# Designing a nanobody against a Legionella histidine kinase

The target is a Legionella two-component sensor and regulator (histidine kinase response regulator), possibly a single domain of it.

Target sequence: MIIILVEDNPVNQSIMKKILESNVNNVLVKVIGNGEEAVKFFNNKANLHFNLIILDGNLGSKSINGPQVAEAIVKAEIDAPIALWTDDKVMIETMEEVFGRTLPHLDKSPINKTNIINVVKTILDPTTEPTTNRRMTY

Starting nanobody, numbered sequentially along the chain: EVQLVESGGGLVQPGGSLRLSCTASGMDVELSVMGWYRQAPGNQRELAATIFPMGTTVYADSVKGRFTISRDKNTVYLQMNSLKPEDTAVYYCHLVDLENKERATRYWGQGTQVTVSS

The predicted pose of the binder on its target:
């Protein structure tokens, strides 16, 4: 299974990668460290084989951030599950608006290993039918 | 410092049209999200339409096909066609500033009344 981690902080990259690789069987975590690379990655049709995208909101000042990466994912018609990894409520709401639905949230301040493992395993379990996502109306 | 100035609200008959505009000042808006929320009496504020920095548009199901959001630099427009009494609300211009690495910041206009009355 392939998980794409979009996260700019090297410490957070290492912690999340270690949590996932130690607790999720047969997982490869590909880290993308900035928004510009993430947009380029998702626009490349050769990069469409993955099982989960973990998306941070804040990817740097005056640069492409989570909402713009979300726009690229939607424009590319990527059907992979999305989980949000940020505690910024405004950023969460903005990204959920782009996707048109509520999404699973992963705790970041502080990082909650149990929450991360439970949410990710639920998403990746092919026999589990998660709550059906619906277009949000505001 | 950041200001959102709305215009274009008013009273119209069912089936009529209005065009709202909102001009942002006091910041660079290139990477900002802009849009419109609305609040009818007794209801929570809800999304009407949003335009994102890379051109993605999102509409509430209740307005799809009737409302069109567009943007020219620091001004966002909402063309509202085929208006219904259910569209009666205060419409709030909305901006999300995405350039601050520390946190995203949300700004609101003062609101403009749209009344659709038979």
């Amino acid at each position: 299974m392939i998980i794409i981690l979009v996260e700019d902080n090297p410490v957070n990259q290492s912690i999340m990668k270690k949590i996932l690789e130690s607790n999720v069987n047969n997982v490869l975590v590909k880290v993308i460290g900035n928004g510009e690379e993430a947009v380029k990655f998702f626009n490349n049709k050769a990069n469409l084989h993955f099982n989960l995208i973990i998306l941070d909101g804040n990817l740097g000042s005056k640069s492409i951030n989570g909402p713009q990466v979300a726009e690229a994912i939607v424009k590319a018609e990527i059907d992979a599950p999305i989980a949000l990894w940020t505690d910024d409520k405004v950023m969460i709401e903005t990204m959920e608006e782009v996707f048109g639905r509520t999404l699973p949230h992963l705790d970041k301040s502080p990082i909650n290993k149990t929450n991360i493992i439970n949410v990710v395993k639920t998403i990746l379990d092919p026999t589990t039918e998660p709550t059906t996502n619906r277009r949000m109306t505001y | 410092e950041v200001q959102l100035v709305e215009s274009g609200g008013g009273l119209v008959q069912p089936g009529g049209s209005l065009r709202l505009s909102c001009t942002a000042s006091g910041m660079d808006v290139e990477l900002s999200v802009m849009g419109w929320y609305r609040q009818a009496p007794g209801n929570q504020r809800e999304l009407a339409a949003t335009i994102f920095p890379m051109g993605t548009t999102v509409y509430a199901d209740s307005v799809k096909g009737r409302f069109t959001i567009s943007r020219d630099k620091n001004t966002v427009y909402l063309q509202m066609n085929s208006l219904k009494p259910e569209d009666t609300a205060v419409y709030y211009c909305h901006l999300v500033d995405l350039e601050n690495k520390e946190r995203a910041t949300r700004y609101w206009g003062q609101g403009t009344q749209v009344t659709v009355s038979s």

All structures and binding effects here are computed predictions, and none has been measured.

1. V58E+N100Q is predicted to weaken binding sharply. In the starting design, the binder's V58 in CDR2 only grazes the target's E97 and V98, while its N100 in CDR3 brushes the target's N58. The candidate has no reliable bound structure. A new negative charge beside E97 could be repulsive, but the paired substitutions cannot be judged separately. The starting design remains the current lead.

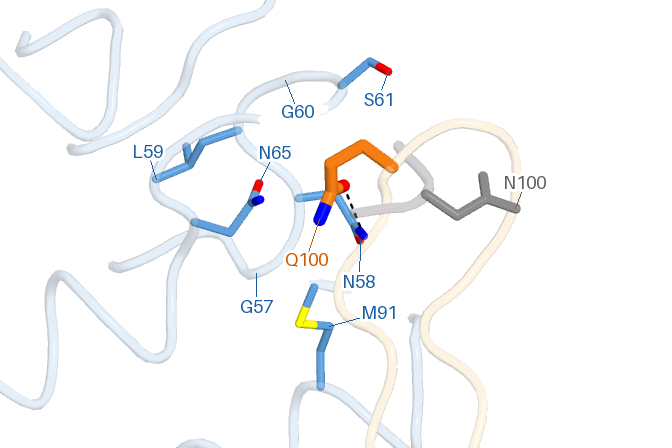
N100Q near the target's N58, S61 and N65, with the old side chain in gray, the new one in orange and target residues in blue. Throughout, dashed lines are the polar contacts of just the one model drawn; the text counts only contacts that most of the models share.

2. K101P is predicted to weaken binding. This CDR3 lysine forms a salt bridge with the target's D8 and lies against G60 and S61, whereas proline rests on the target's N58 and N65. The binder's R106 gains a salt bridge to E97, but its L31, T50 and P53 each lose a contact. Removing the charge and stiffening the loop may both contribute. The lysine stays.

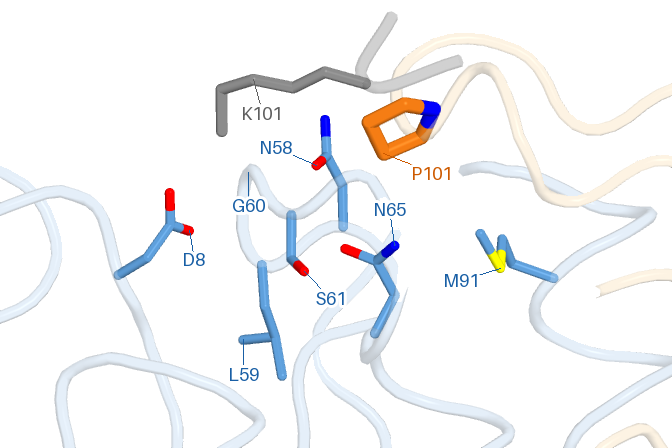
K101P with the target's D8, N58, G60, S61 and N65.

3. With A104I, predicted binding falls steeply. The CDR3 alanine sits against the target's V90 while its backbone hydrogen-bonds to D88. With isoleucine, the nanobody cannot be placed with confidence, perhaps because a branched side chain does not fit where the backbone approaches so closely. The alanine is kept.

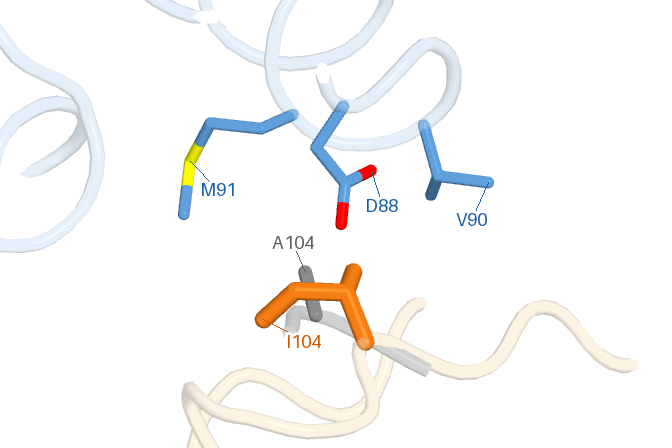
A104I beside the target's D88, V90 and M91.

4. T56A is expected to weaken binding greatly. In CDR2, T56 lies against the target's E71 and hydrogen-bonds to it through both backbone and side chain. Alanine has no hydroxyl to offer that carboxylate, a likely reason why no dependable complex emerges. The current lead is unchanged.

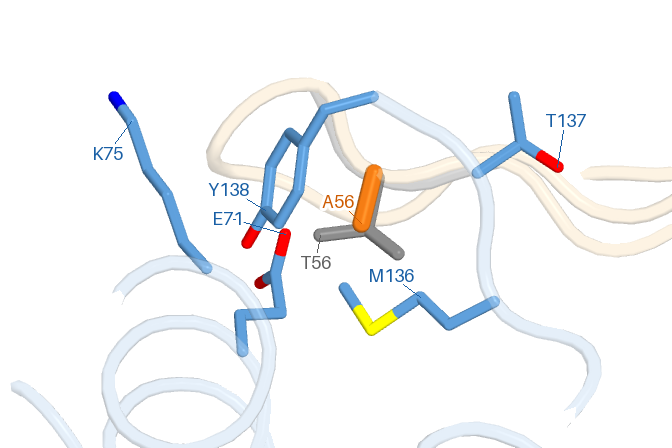
T56A near the target's E71 and K75.

5. V58R is predicted to strengthen binding substantially. Where valine hardly reaches the target's helix, arginine lies along E97 and hydrogen-bonds to the backbone of E97 and V98. Its length and hydrogen-bond donors appear to suit these carbonyls. The gain comes even though the binder's framework residue Y37 loses its hydrogen bond to E97 and its K101 slips off the target's S61. This candidate becomes the current lead.

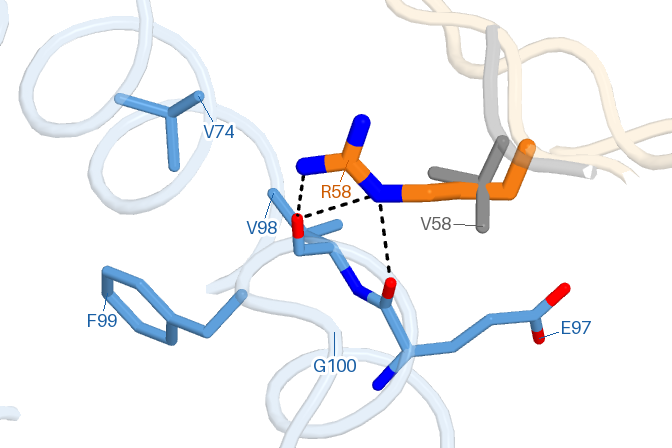
V58R with the target's E97, V98, F99 and G100.

6. M54L+E99T strengthens predicted binding. At CDR2 position 54, leucine does what methionine did, resting on the target's Q68 and E71 with a backbone hydrogen bond to E71. In CDR3, E99 has no lasting contact in the current lead, while threonine settles against the target's K62. That contact may help, as may leucine's lower flexibility, but neither substitution is tested alone. Both are carried forward.

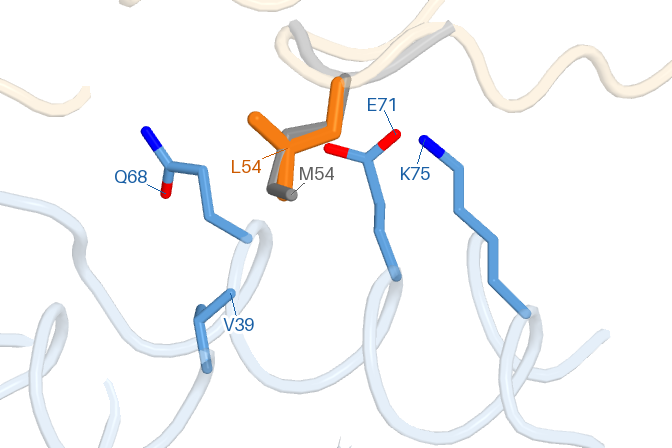
M54L beside the target's V39, Q68 and E71.

7. F52N is predicted to weaken binding severely. The CDR2 phenylalanine nestles among the target's E71, T94, E97 and V98, covering the nonpolar parts of these helical residues. A small, polar asparagine probably leaves that space unfilled, and the binding orientation becomes uncertain. F52 is retained.

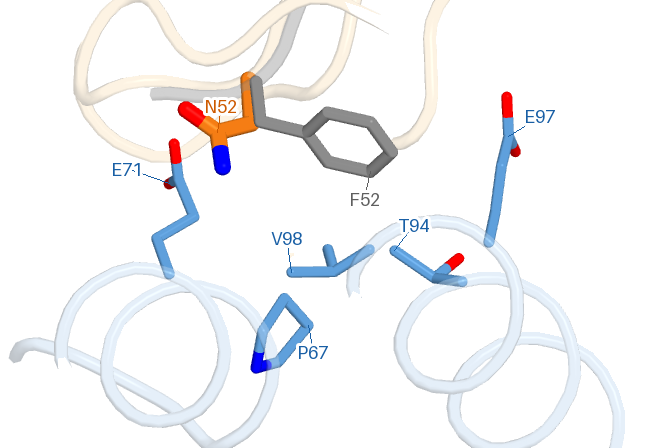
F52N laid onto the earlier design's pose, with the target's E71, T94, E97 and V98.

8. L54F leaves predicted binding about the same. Phenylalanine preserves leucine's contacts with the target's Q68 and E71, including the backbone hydrogen bond, and also reaches V39 and I64. There seems to be room for a larger hydrophobic group, but the extra contact brings no clear benefit. The current lead keeps leucine.

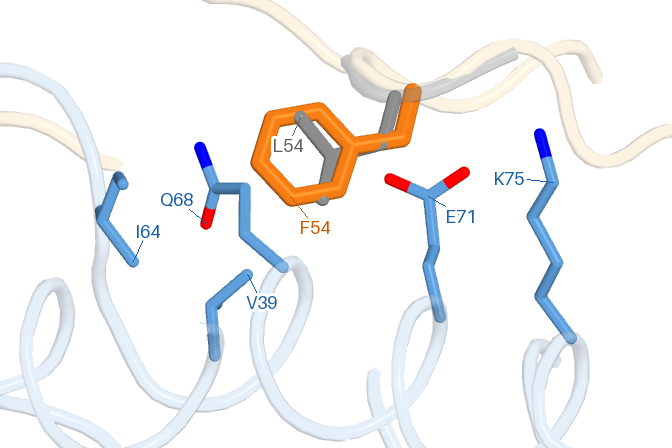
L54F among the target's V39, I64, Q68 and E71.

9. For L98R, the prediction is much weaker binding. This CDR3 leucine sits on the target's P67 and M91, with its backbone hydrogen-bonded to N65. Arginine holds on to M91 alone, while the binder's F52 loses touch with the target's T94 and its R106 with V90. A charged side chain appears to suit this hydrophobic patch poorly, and the substitution is dropped.

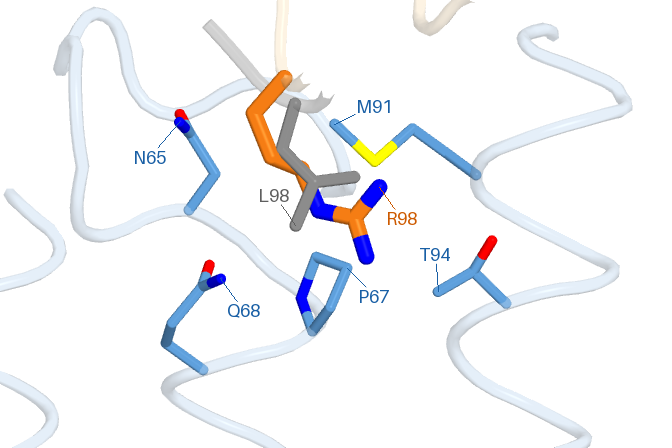
L98R with the target's N65, P67 and M91.

10. L31N is predicted to strengthen binding. In the current lead, this CDR1 leucine only skims the target's K62 and Q68. Asparagine hydrogen-bonds to the backbone of K62 and rests against S63, so an amide seems a better partner for this polar loop. Although the binder's K101 gives up a backbone hydrogen bond to the target's N58, the candidate takes over as the current lead.

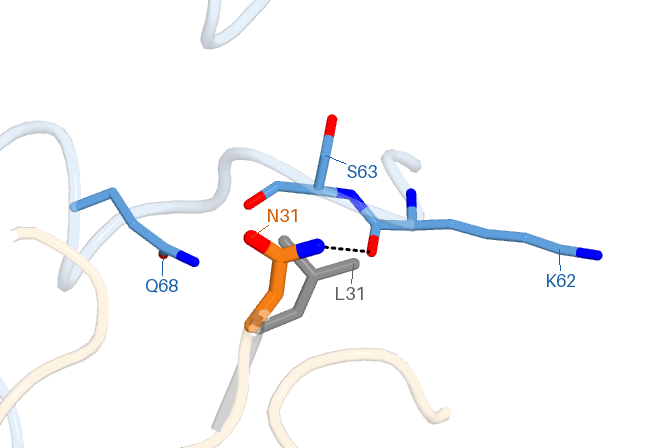
L31N near the target's K62, S63 and Q68.

11. F52E brings a large drop in predicted binding. It removes the ring that lies against the target's E71, T94, E97 and V98, and no trustworthy pose results. Lost hydrophobic packing is a plausible cause, as with asparagine, and a negative charge between the target's glutamates may add to it. Phenylalanine stays.

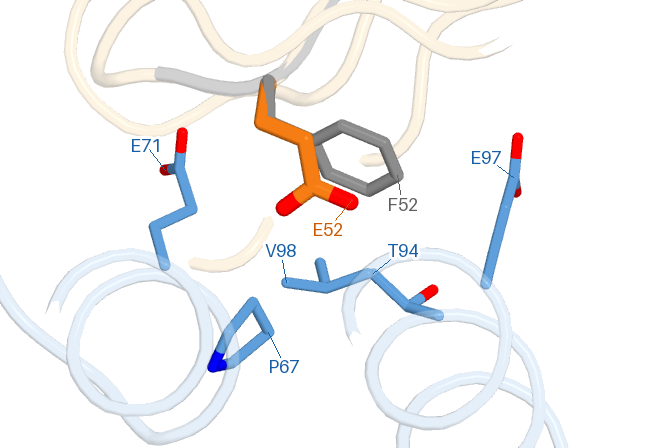
F52E laid onto the earlier design's pose, beside the target's E71, T94, E97 and V98.

12. T50I+L54I is expected to weaken binding. In CDR2, T50 touches and hydrogen-bonds to the target's E97, which isoleucine scarcely reaches, and the binder's R58 also stops lying against E97. I54 keeps leucine's contacts with the target's Q68 and E71, and the binder's K101 regains its backbone bond to N58. The missing hydroxyl at position 50 is the likelier cause, though the pairing leaves that unproven. Neither substitution is kept.

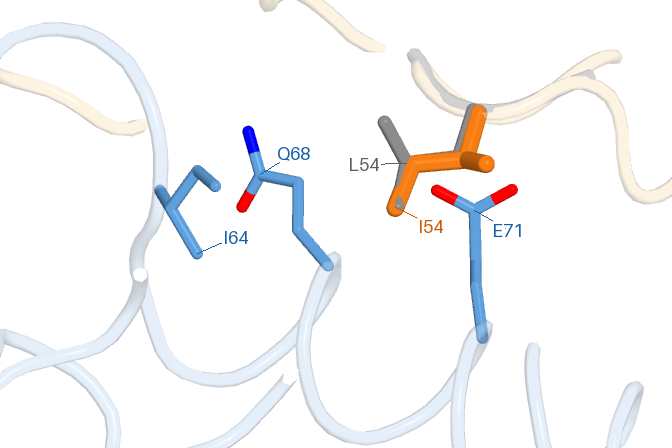
L54I with the target's I64, Q68 and E71.

13. F52W+G55A is predicted to weaken binding markedly. Tryptophan touches the same target residues as phenylalanine and adds a hydrogen bond to the backbone of T94, while A55 preserves glycine's backbone bond to E71. However, the binder's T50 and R58 no longer sit snugly against E97. Added bulk at either position may shift CDR2, but the contacts do not fully explain so large a loss. The current lead stands.

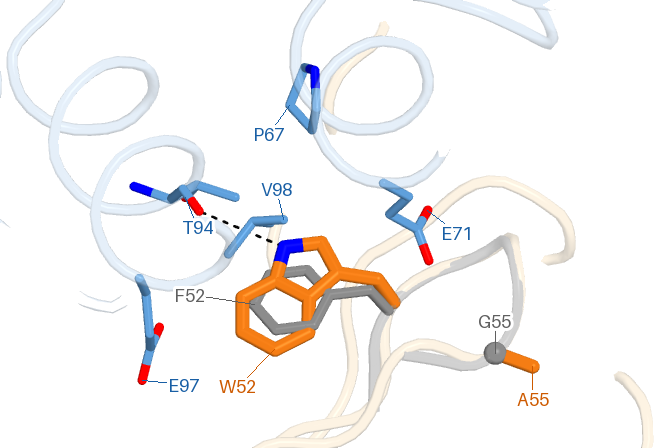
F52W+G55A with the target's E71, T94, E97 and V98.

14. F52N, now made in a current lead that carries N31, again weakens predicted binding drastically. Without the ring against the target's E71, T94, E97 and V98, no convincing complex forms. The hydrogen bond gained in CDR1 apparently cannot compensate, and F52 remains.

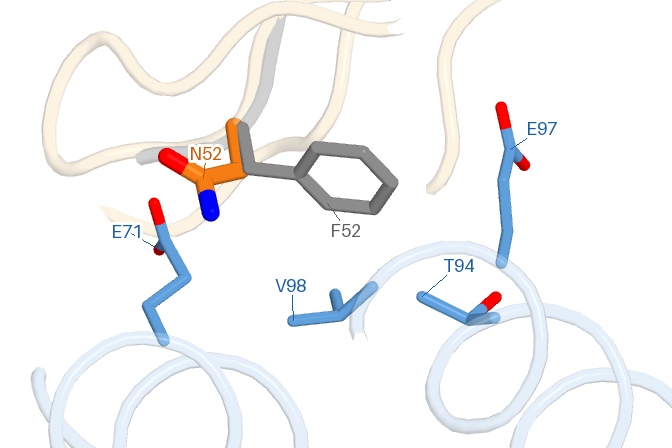
F52N laid onto the earlier design's pose, near the target's E71, T94, E97 and V98.

15. With L54N, binding is predicted to be far weaker. Leucine lies across the target's Q68 and E71, whereas the asparagine candidate has no well-defined pose. The two side chains are similar in size, and methionine and phenylalanine are both accommodated here, so nonpolar surface appears to matter more than exact shape. Leucine is retained.

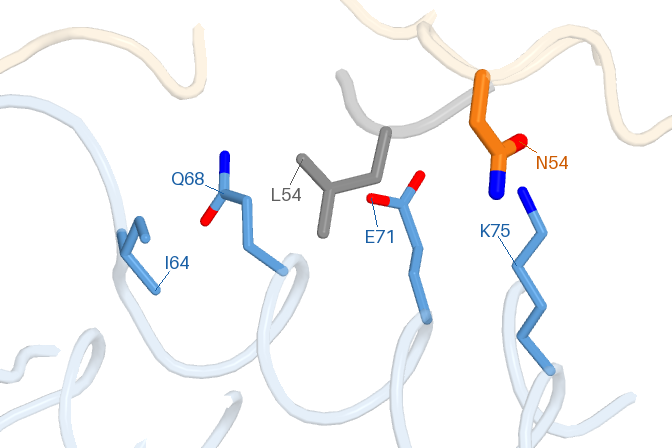
L54N beside the target's I64, Q68 and E71.

16. P53L+L54R weakens predicted binding. L53 keeps proline's contact with the target's Q68 and adds a backbone hydrogen bond to E71, while R54 reproduces leucine's contacts, perhaps through its long aliphatic stem. The binder's L47 and K101 gain contacts, but its N31 leaves the target's S63, its F52 leaves T94, and its L98 loses the backbone bond to N65. These scattered changes suggest a shifted fit that either substitution could cause. Both are discarded.

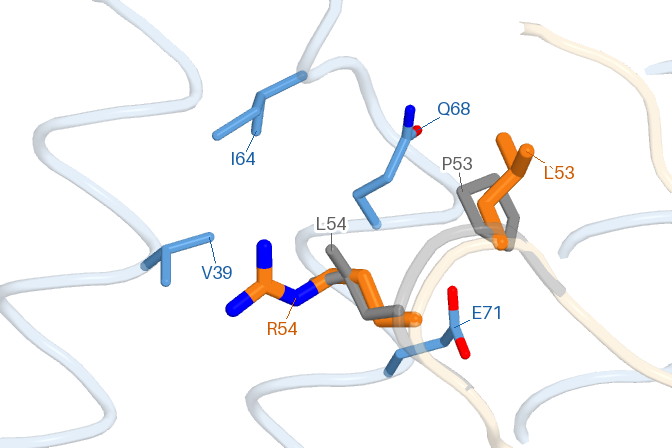
P53L+L54R with the target's V39, I64, Q68 and E71.

17. G55T+R58I is predicted to weaken binding. T55 maintains the backbone hydrogen bond to the target's E71. I58 still touches E97 but cannot make arginine's hydrogen bonds to the backbone of E97 and V98, and the binder's F52 loses contact with T94. Losing those bonds fits the earlier gain from V58R, although replacing glycine may also cost something. The current lead is unchanged.

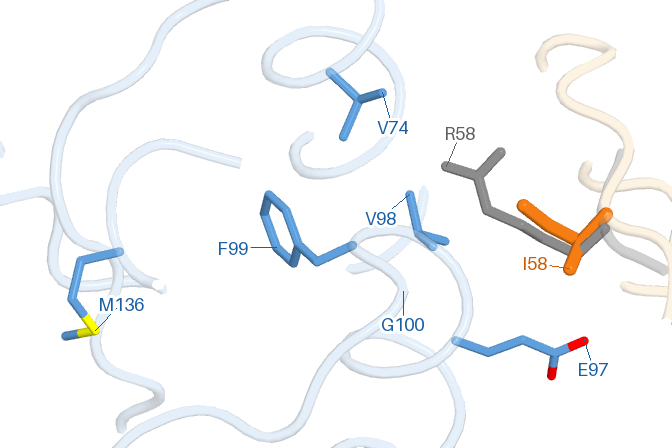
R58I near the target's E97, V98, F99 and G100.

The best design overall is candidate 10, which carries L31N+M54L+V58R+E99T. Its complex is modelled with confidence, and it is predicted to bind much more strongly than the starting nanobody.

Final sequence: EVQLVESGGGLVQPGGSLRLSCTASGMDVENSVMGWYRQAPGNQRELAATIFPLGTTRYADSVKGRFTISRDKNTVYLQMNSLKPEDTAVYYCHLVDLTNKERATRYWGQGTQVTVSS

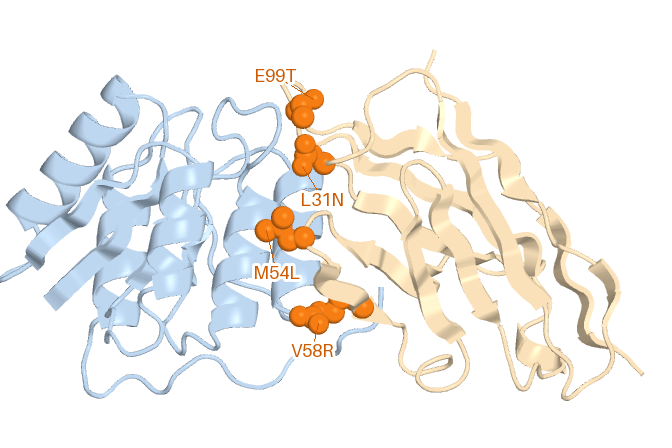
The whole final complex, with the target in pale blue, the binder in pale orange and the side chains that differ from the start as orange spheres.

Against this target, the predictions favor a CDR2 that combines hydrophobic packing with hydrogen bonds around the target's E71 and E97. The binder does best with phenylalanine at 52, a nonpolar residue such as leucine or phenylalanine at 54, threonine at 56 to bond with E71, and arginine at 58 to reach the backbone of E97 and V98. Keeping its T50, P53 and G55 also looks prudent, though each was changed only as part of a pair.

In CDR3, the predictions favor leucine at 98 on the target's P67 and M91, a small alanine at 104 beside D88 and V90, and lysine over proline at 101. In the final model, the binder's T99 rests on the target's K62 and its R106 forms a salt bridge with E93. In CDR1, asparagine at 31 suits the backbone of the target's K62.

The modelled results argue against small polar or acidic residues at binder position 52, asparagine at 54, arginine at 98, a bulky branch at 104 and removal of the hydroxyl at 56. The clearest predicted gains come from turning weakly engaged positions into hydrogen-bond donors for the target's backbone while leaving the hydrophobic contacts intact.